# Tuning a minibinder against the toxin ParE1/3/4

The target is toxin ParE1/3/4 from Sphingomonas, a member of a family found in bacterial toxin–antitoxin systems. Its binding site spans an N-terminal strand and two helices, with a hydrophobic center bordered by charged side chains.

Target sequence: MTRSIWSASALADLGDIDRYFQDRSPDFARRVGASAIDAARLLADSPYLGPAFAGEIRKWSIRGTEYFILYRPVPDGVDIVRVMHSRRDTPHES

The binder has 86 residues and meets this site mainly through its first two helices, which are joined by an acidic loop.

Starting binder sequence: SEEDAKVLLQMLKDLLKIAEANADDFDEEEEEEEEDEDGYITKKSAENVYQFLKRRVESVIKEKGISPKLIEKLKNLLKRIKKLLQ

Computed backbone of the complex, before any changes:
């Protein structure tokens, strides 16, 4: 059984995103959360699907949002490192 | 779904472990600096994640076919985390 383990920073990121959107777009907040969880489950089964980002860290866009997951493959799944907005201080991807 | 509930269970376990490790700092809001170090979380961020996970659990347990034992585990972890945040 593969697993996804969420770091303190990744949990904080997710909570901050949820808190921000609860007052603005509760439906979007729900979708971001659900899609992030689905992505973590997918990546646990296929750790190398996301392209390399930096060092051992890989990147995965969260479907239906402008957020992406930074994660690290490990022998039994993935460690979820961060959840970030693609627009802010972003790399050069359009 | 049962798989979604199991993911939530693991996330609650992750949060509980991190919150337990930081609980002594939760009583002193002004003495901590926000740091993006592994294993550190502020009380405010832990509360935000708790509310997010609580809402997800409440949605999932309304679905048919979720094991009563899994539901009990989810509720127990939520209660334990809430107690740390008080």
């Amino acid at each position: 059984m593969t697993r996804s383990i969420w770091s303190a920073s990744a949990l904080a990121d997710l909570g901050d995103i949820d808190r921000y959107f609860q007052d603005r777009s509760p439906d979007f907040a729900r979708r971001v959360g659900a899609s992030a969880i689905d992505a973590a489950r997918l990546l646990a089964d296929s750790p190398y699907l996301g392209p390399a980002f930096a060092g051992e860290i890989r990147k995965w866009s969260i479907r239906g949002t402008e957020y992406f997951i930074l994660y690290r493959p490990v022998p039994d799944g993935v460690d979820i490192v961060r959840v970030m907005h693609s627009r802010r201080d972003t790399p050069h991807e359009s | 779904s049962e798989e979604d509930a199991k993911v939530l269970l693991q996330m609650l376990k992750d949060l509980l472990k991190i919150a337990e490790a930081n609980a002594d700092d939760f009583d002193e809001e002004e003495e901590e600096e926000e740091e993006d170090e592994d294993g550190y979380i502020t009380k405010k961020s832990a509360e935000n994640v708790y509310q997010f996970l609580k809402r997800r659990v409440e949605s999932v347990i309304k679905e048919k076919g979720i094991s009563p034992k899994l539901i009990e585990k989810l509720k127990n972890l939520l209660k334990r985390i809430k107690k740390l945040l008080q």

All structures and binding effects described here are computed predictions, not laboratory measurements. Each design applies its changes to the incumbent, the best binder so far, and is compared with it.

## 1. M11Q+E37R+D38E

Problem: What does M11Q in helix 1 do alongside E37R+D38E in the loop?

Solution: The design is far inferior by the score. Binder Met11 rests against target Trp6 and Ile37, while glutamine keeps only Ile37. Nearby, binder Asp14 loses its hydrogen bond to the target's Trp6 backbone. Neither loop position makes a lasting contact, so a polar group in a hydrophobic patch is the likely problem.

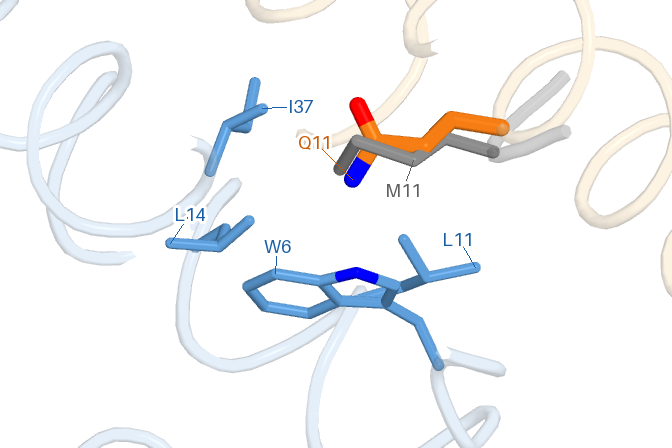
M11Q near target Trp6 and Ile37, with the old side chain in gray, the new one in orange and target residues in blue. In every panel, a dashed line is a polar contact in that particular model; some don't hold up in repeat predictions, and the text doesn't count them.

## 2. D14E+D36E+R55E

Problem: How do new glutamates fare in helix 1 (D14E), the loop (D36E) and helix 2 (R55E)?

Solution: They are predicted to impair binding greatly. Binder Glu14 lies against target Ile5 but lacks aspartate's hydrogen bond to the strand. Binder Arg55 forms a salt bridge with target Asp18, whereas Glu55 puts two negative charges together, which probably adds to the cost. The loop glutamate only grazes target Ser9.

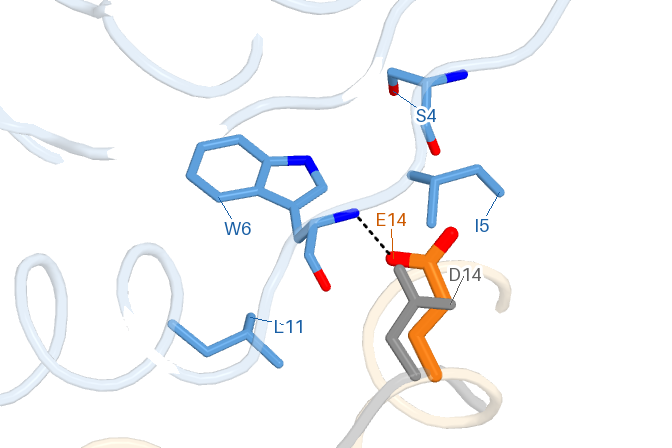
D14E beside target Ser4, Ile5 and Trp6.

## 3. S45Y+F52W+R56H

Problem: What happens when helix 2 takes on new rings through S45Y+F52W+R56H?

Solution: By the score, the result is far inferior. In the incumbent, Ser45 meets target Ala12, Phe52 sits against target Leu14, Asp18 and Gly33, and Arg56 hydrogen-bonds to the target's Arg30 backbone. The variant cannot be placed reliably, so crowding by the larger side chains at 45 and 52 is only a guess.

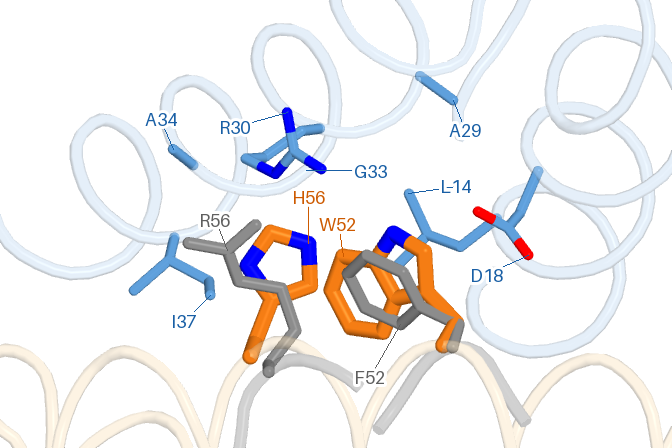
F52W+R56H with target Leu14, Asp18, Arg30 and Gly33.

## 4. D14E+N48D+F52R

Problem: How does D14E combine with two new charges on helix 2, N48D+F52R?

Solution: Predicted binding is severely impaired, and the binder's position becomes uncertain. Binder Asn48 originally hydrogen-bonds to target Asp16, which might repel an aspartate. Arginine at 52 also brings a charge to a largely nonpolar spot. Either could contribute, as could D14E.

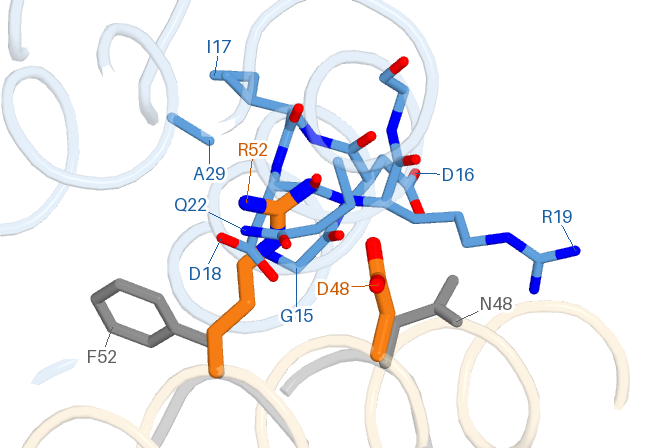
F52R+N48D laid onto the earlier design's pose, near target Asp16, Asp18 and Arg19.

## 5. E3W+L8G+N48T

Problem: What follows from E3W+L8G in helix 1 and N48T in helix 2?

Solution: This design scores as far inferior. Binder Thr48 stays against target Gly15 and Arg19, switching its hydrogen bond from Asp16 to Arg19. Binder Trp3, like the glutamate before it, only brushes target Arg41. L8G removes a marginal contact with target Ile37, and binder Ser45 leaves target Ala12. These small shifts explain little, though glycine may destabilize helix 1.

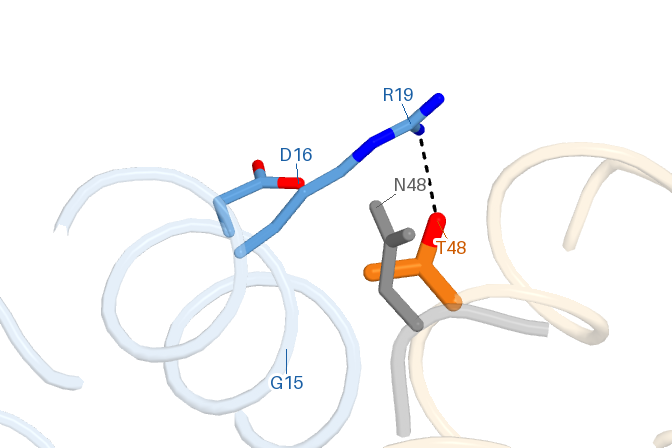
N48T next to target Gly15, Asp16 and Arg19.

## 6. D4P+Y40A+F52D

Problem: What is the effect of D4P in helix 1, Y40A in the loop and F52D in helix 2?

Solution: The trio is predicted to impair binding sharply, and no dependable arrangement of the complex emerges. It removes binder Asp4, a salt-bridge partner of target Arg41, and binder Tyr40, which skims target Ala8. F52D is a plausible culprit because it swaps a well-packed ring for an acid near target Asp18.

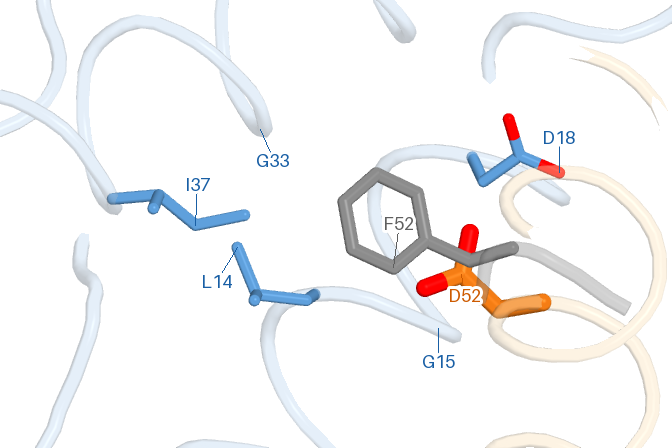
F52D among target Leu14, Asp18 and Gly33.

## 7. D14F+E37T+R55S

Problem: How does a ring on helix 1, D14F, fare with the small polar side chains of E37T+R55S?

Solution: It is far inferior by the score. Binder Phe14 touches target Trp6, Ser7, Ala8 and Leu11, but its ring cannot supply the backbone hydrogen bond. Binder Ser55 reaches neither target Asp18 nor Gln22, and loop position 37 stays out of contact. The added packing apparently fails to repay the lost interactions.

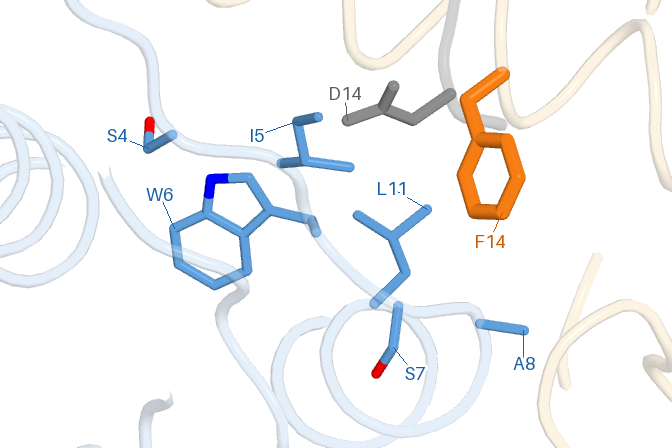
D14F alongside target Trp6, Ser7, Ala8 and Leu11.

## 8. K44D+R55H+R56I

Problem: What if three basic residues on helix 2 are replaced through K44D+R55H+R56I?

Solution: Modelled binding is greatly impaired. Binder Asp44 turns a like-charge encounter with target Arg19 into a salt bridge, and binder Ile56 settles against target Gly33 and Ile37. However, both arginine interactions disappear: the bridge to target Asp18 and the bond to the target's Arg30 backbone. Those losses seem to outweigh the gains.

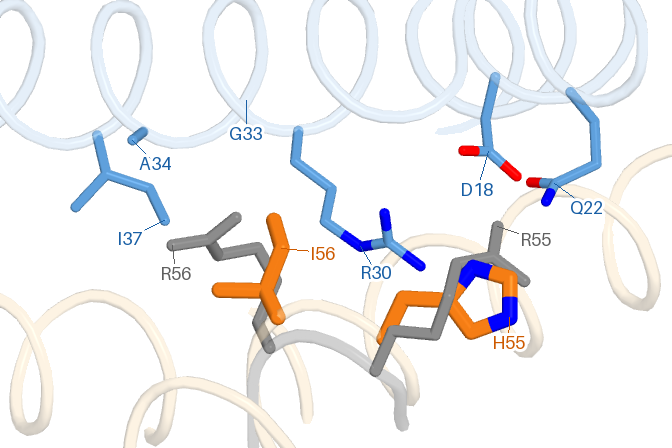
R56I+R55H with target Asp18, Arg30, Gly33 and Ile37.

## 9. V7E+Q10E+S59Y

Problem: What comes of V7E+Q10E in helix 1 together with S59Y in helix 2?

Solution: The design is superior by the score and becomes the incumbent, carrying all three changes forward. Binder Glu7 keeps valine's contact with target Ile37, gives up Arg41 and hydrogen-bonds to Ser4. Binder position 10 moves from target Ile5 to a faint contact with Arg3. Binder Tyr59 lies against target Arg30, where serine had no regular partner, and binder Phe52 now reaches target Ile37. Extending the interface along helix 2 may help, but no single change can be credited.

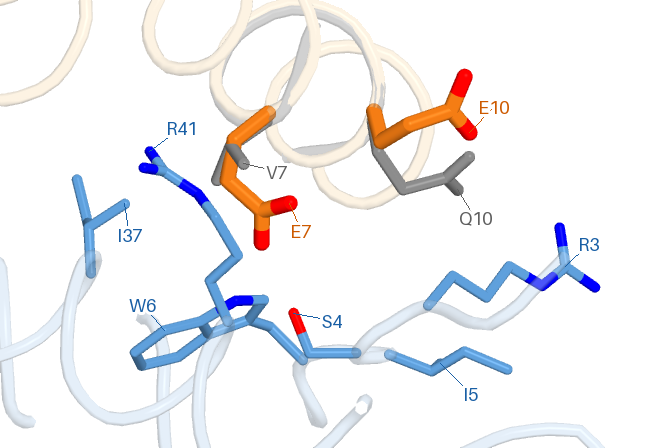
V7E+Q10E near target Arg3, Ser4, Ile37 and Arg41.

## 10. E10D+D14M+R55Q

Problem: How does the new incumbent respond to E10D+D14M in helix 1 and R55Q in helix 2?

Solution: The changes are predicted to impair binding heavily. The shorter binder Asp10 loses touch with the target, and binder Met14 trades the backbone hydrogen bond for contact with target Leu11. Binder Gln55 hydrogen-bonds to target Gln22 but has no charge to pair with Asp18. Losing a polar anchor on each helix probably explains the drop.

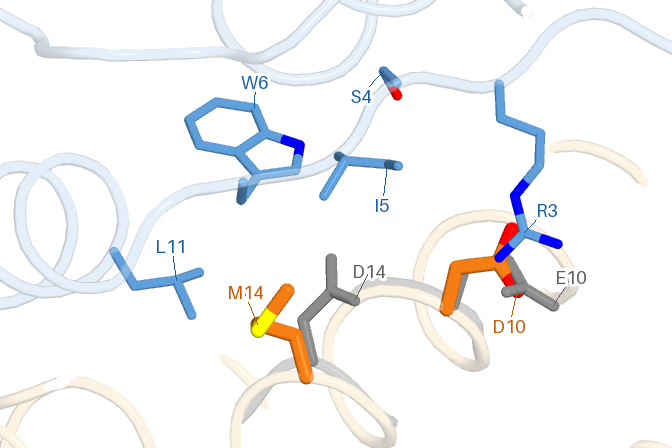
D14M+E10D beside target Arg3, Trp6 and Leu11.

## 11. E3A+N48L+R55H

Problem: Where does E3A in helix 1 lead when joined by N48L+R55H in helix 2?

Solution: The outcome is inferior by the score. Binder Ala3 retains little of glutamate's contact with target Arg41, while binder Leu48 preserves the packing against target Gly15 and Arg19. Binder His55 offers target Asp18 a hydrogen bond in place of a salt bridge, possibly a poorer match. Binder Asp14 also loses its bond to the strand.

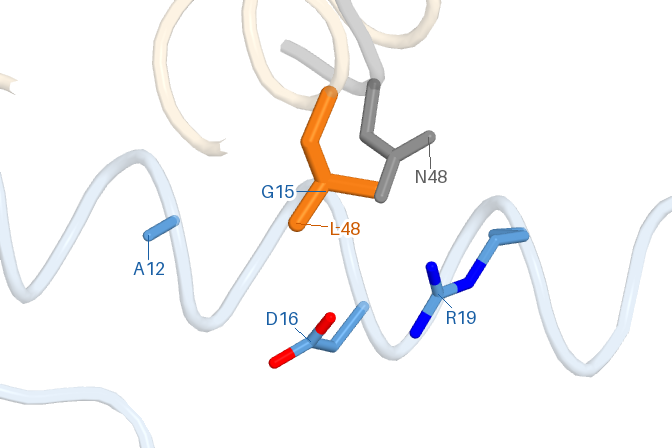
N48L with target Gly15, Asp16 and Arg19.

## 12. D4W+D14W+D38Y

Problem: What happens when aspartates in helix 1 and the loop turn aromatic through D4W+D14W+D38Y?

Solution: Binding is predicted to be impaired. Binder Trp4 covers target Ala34, Ile37 and Asp38 and hydrogen-bonds to the last, but forfeits the Arg41 salt bridge. Binder Trp14 keeps the bond to the target's Trp6 backbone, and binder Tyr38 just reaches target Ala8. Although binder Arg56 slips off target Ala34, the contacts do not clearly explain the decline.

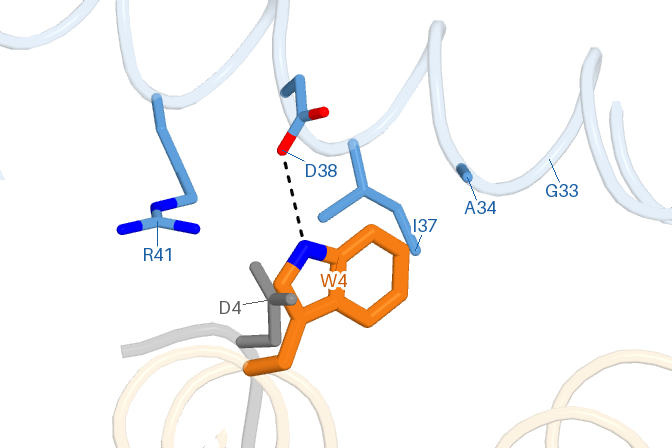
D4W near target Ala34, Ile37, Asp38 and Arg41.

## 13. E7V+E37D+V49A

Problem: What does restoring valine with E7V do alongside E37D in the loop and V49A in helix 2?

Solution: The design is comparable by the score, so the incumbent stays. Binder Val7 leans on target Arg41 instead of engaging Ser4 and Ile37. Binder Ala49 still meets target Leu11, and position 37 remains away from the interface. Binder Leu15 regains target Leu11 and binder Asn48 bonds to target Asp16 again, so gains and losses may cancel.

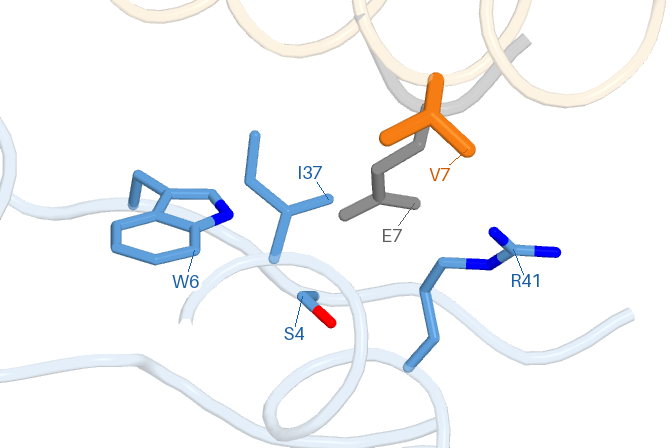
E7V among target Ser4, Trp6, Ile37 and Arg41.

## 14. D38S+Y40H+F52Y

Problem: How does an added hydroxyl on helix 2, F52Y, fare with the loop changes D38S+Y40H?

Solution: This combination is predicted to impair binding. The loop positions have little contact before or after. Binder Tyr52 keeps target Leu14, Asp18 and Gly33 but loses Ile37, and binder Arg56 loses its backbone hydrogen bond. The hydroxyl may disturb a snug fit, consistent with the setbacks in other designs that replace Phe52.

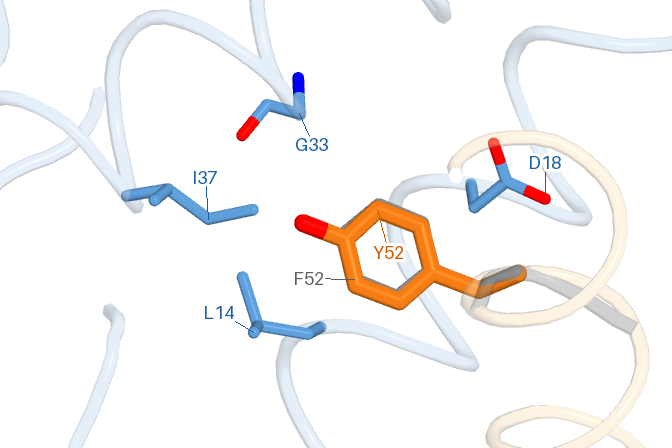
F52Y with target Leu14, Asp18, Gly33 and Ile37.

## 15. D4G+E7V+N48R

Problem: What results from D4G+E7V in helix 1 and N48R in helix 2?

Solution: The design is predicted to improve binding and takes over as incumbent. Binder Arg48 forms a salt bridge with target Asp16 while resting against Arg19, despite their shared charge. Binder Gly4 sheds both the bridge to target Arg41 and a like-charge encounter with target Asp38. Binder Val7 nestles among target Trp6, Ile37 and Arg41, while binder Glu10 takes over hydrogen bonding to target Ser4. Because E7V also appears in the neutral design 13, the gain probably involves D4G, N48R or the combination.

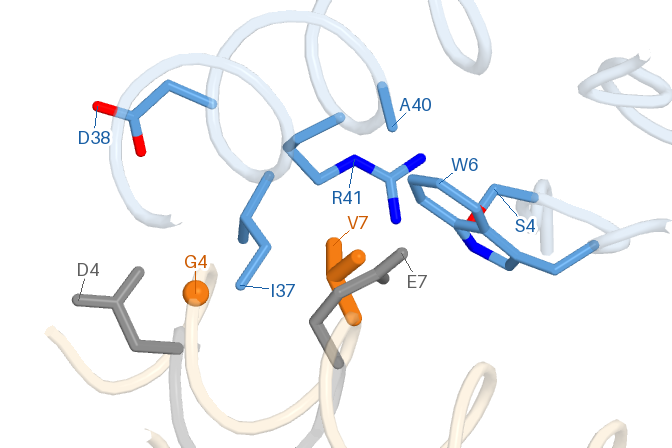
E7V+D4G beside target Trp6, Ile37, Asp38 and Arg41.

## 16. D14S+E31V+D38E

Problem: What is the effect of D14S in helix 1 with E31V+D38E in the loop?

Solution: Predicted binding is essentially unchanged, and the incumbent stands. Binder Ser14 loses the salt bridge that Asp14 now makes with target Arg3, yet keeps the hydrogen bond to the Trp6 backbone. Neither loop position engages the target. This suggests that the backbone bond matters more than the charge.

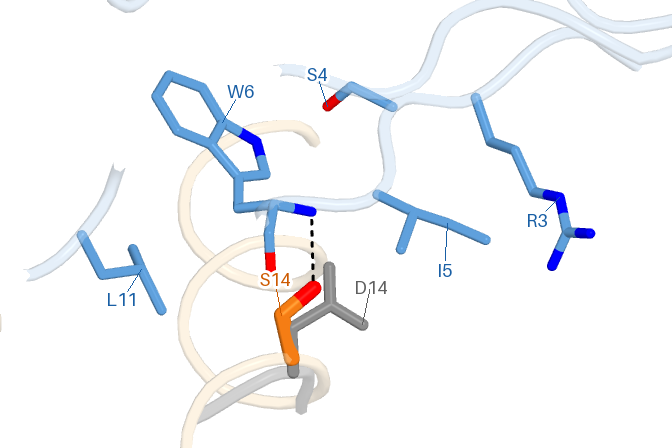
D14S next to target Arg3, Ile5 and Trp6.

## The resulting binder

Design 15 is the best overall. It differs from the start by D4G+Q10E+N48R+S59Y, is superior to it by the score, and has a confidently predicted interface.

Final binder sequence: SEEGAKVLLEMLKDLLKIAEANADDFDEEEEEEEEDEDGYITKKSAERVYQFLKRRVEYVIKEKGISPKLIEKLKNLLKRIKKLLQ

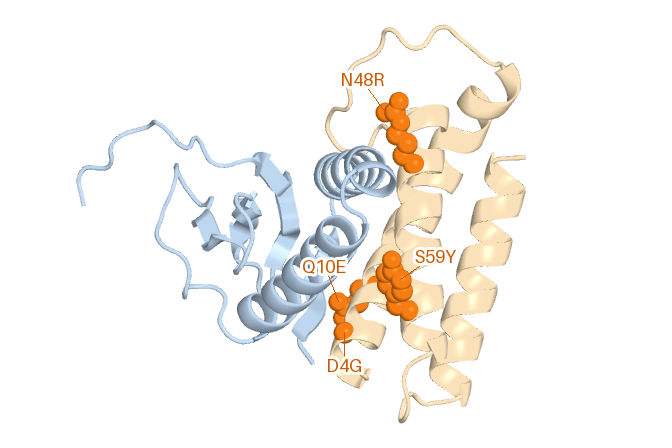
The final complex, with the target in pale blue, the binder in pale orange and side chains that differ from the start as orange spheres.

## What this target wants

The changes come in groups, so preferences at single positions are inferences. On binder helix 1, the predictions favor hydrophobic Met11 against target Trp6, Leu11 and Ile37, supported by binder Val7, Leu15 and Ile18, although position 7 also accepts glutamate. The target's strand suits hydrogen-bonding partners: binder Glu10 for target Ser4, and a short aspartate or serine at binder position 14 for the target's Trp6 backbone.

On binder helix 2, they favor Phe52 over target Leu14 and Gly33, surrounded by arginines. Binder Arg48 and Arg55 pair with target Asp16 and Asp18 respectively, while binder Arg56 bonds to the backbone of target Arg30 and binder Tyr59 rests against that same residue.

The predictions argue against making binder position 11 polar, enlarging position 14, or replacing Phe52, Arg55 or Arg56. Loop changes show no clear benefit, and designs that gain packing while giving up the salt bridge to target Asp18 consistently score lower.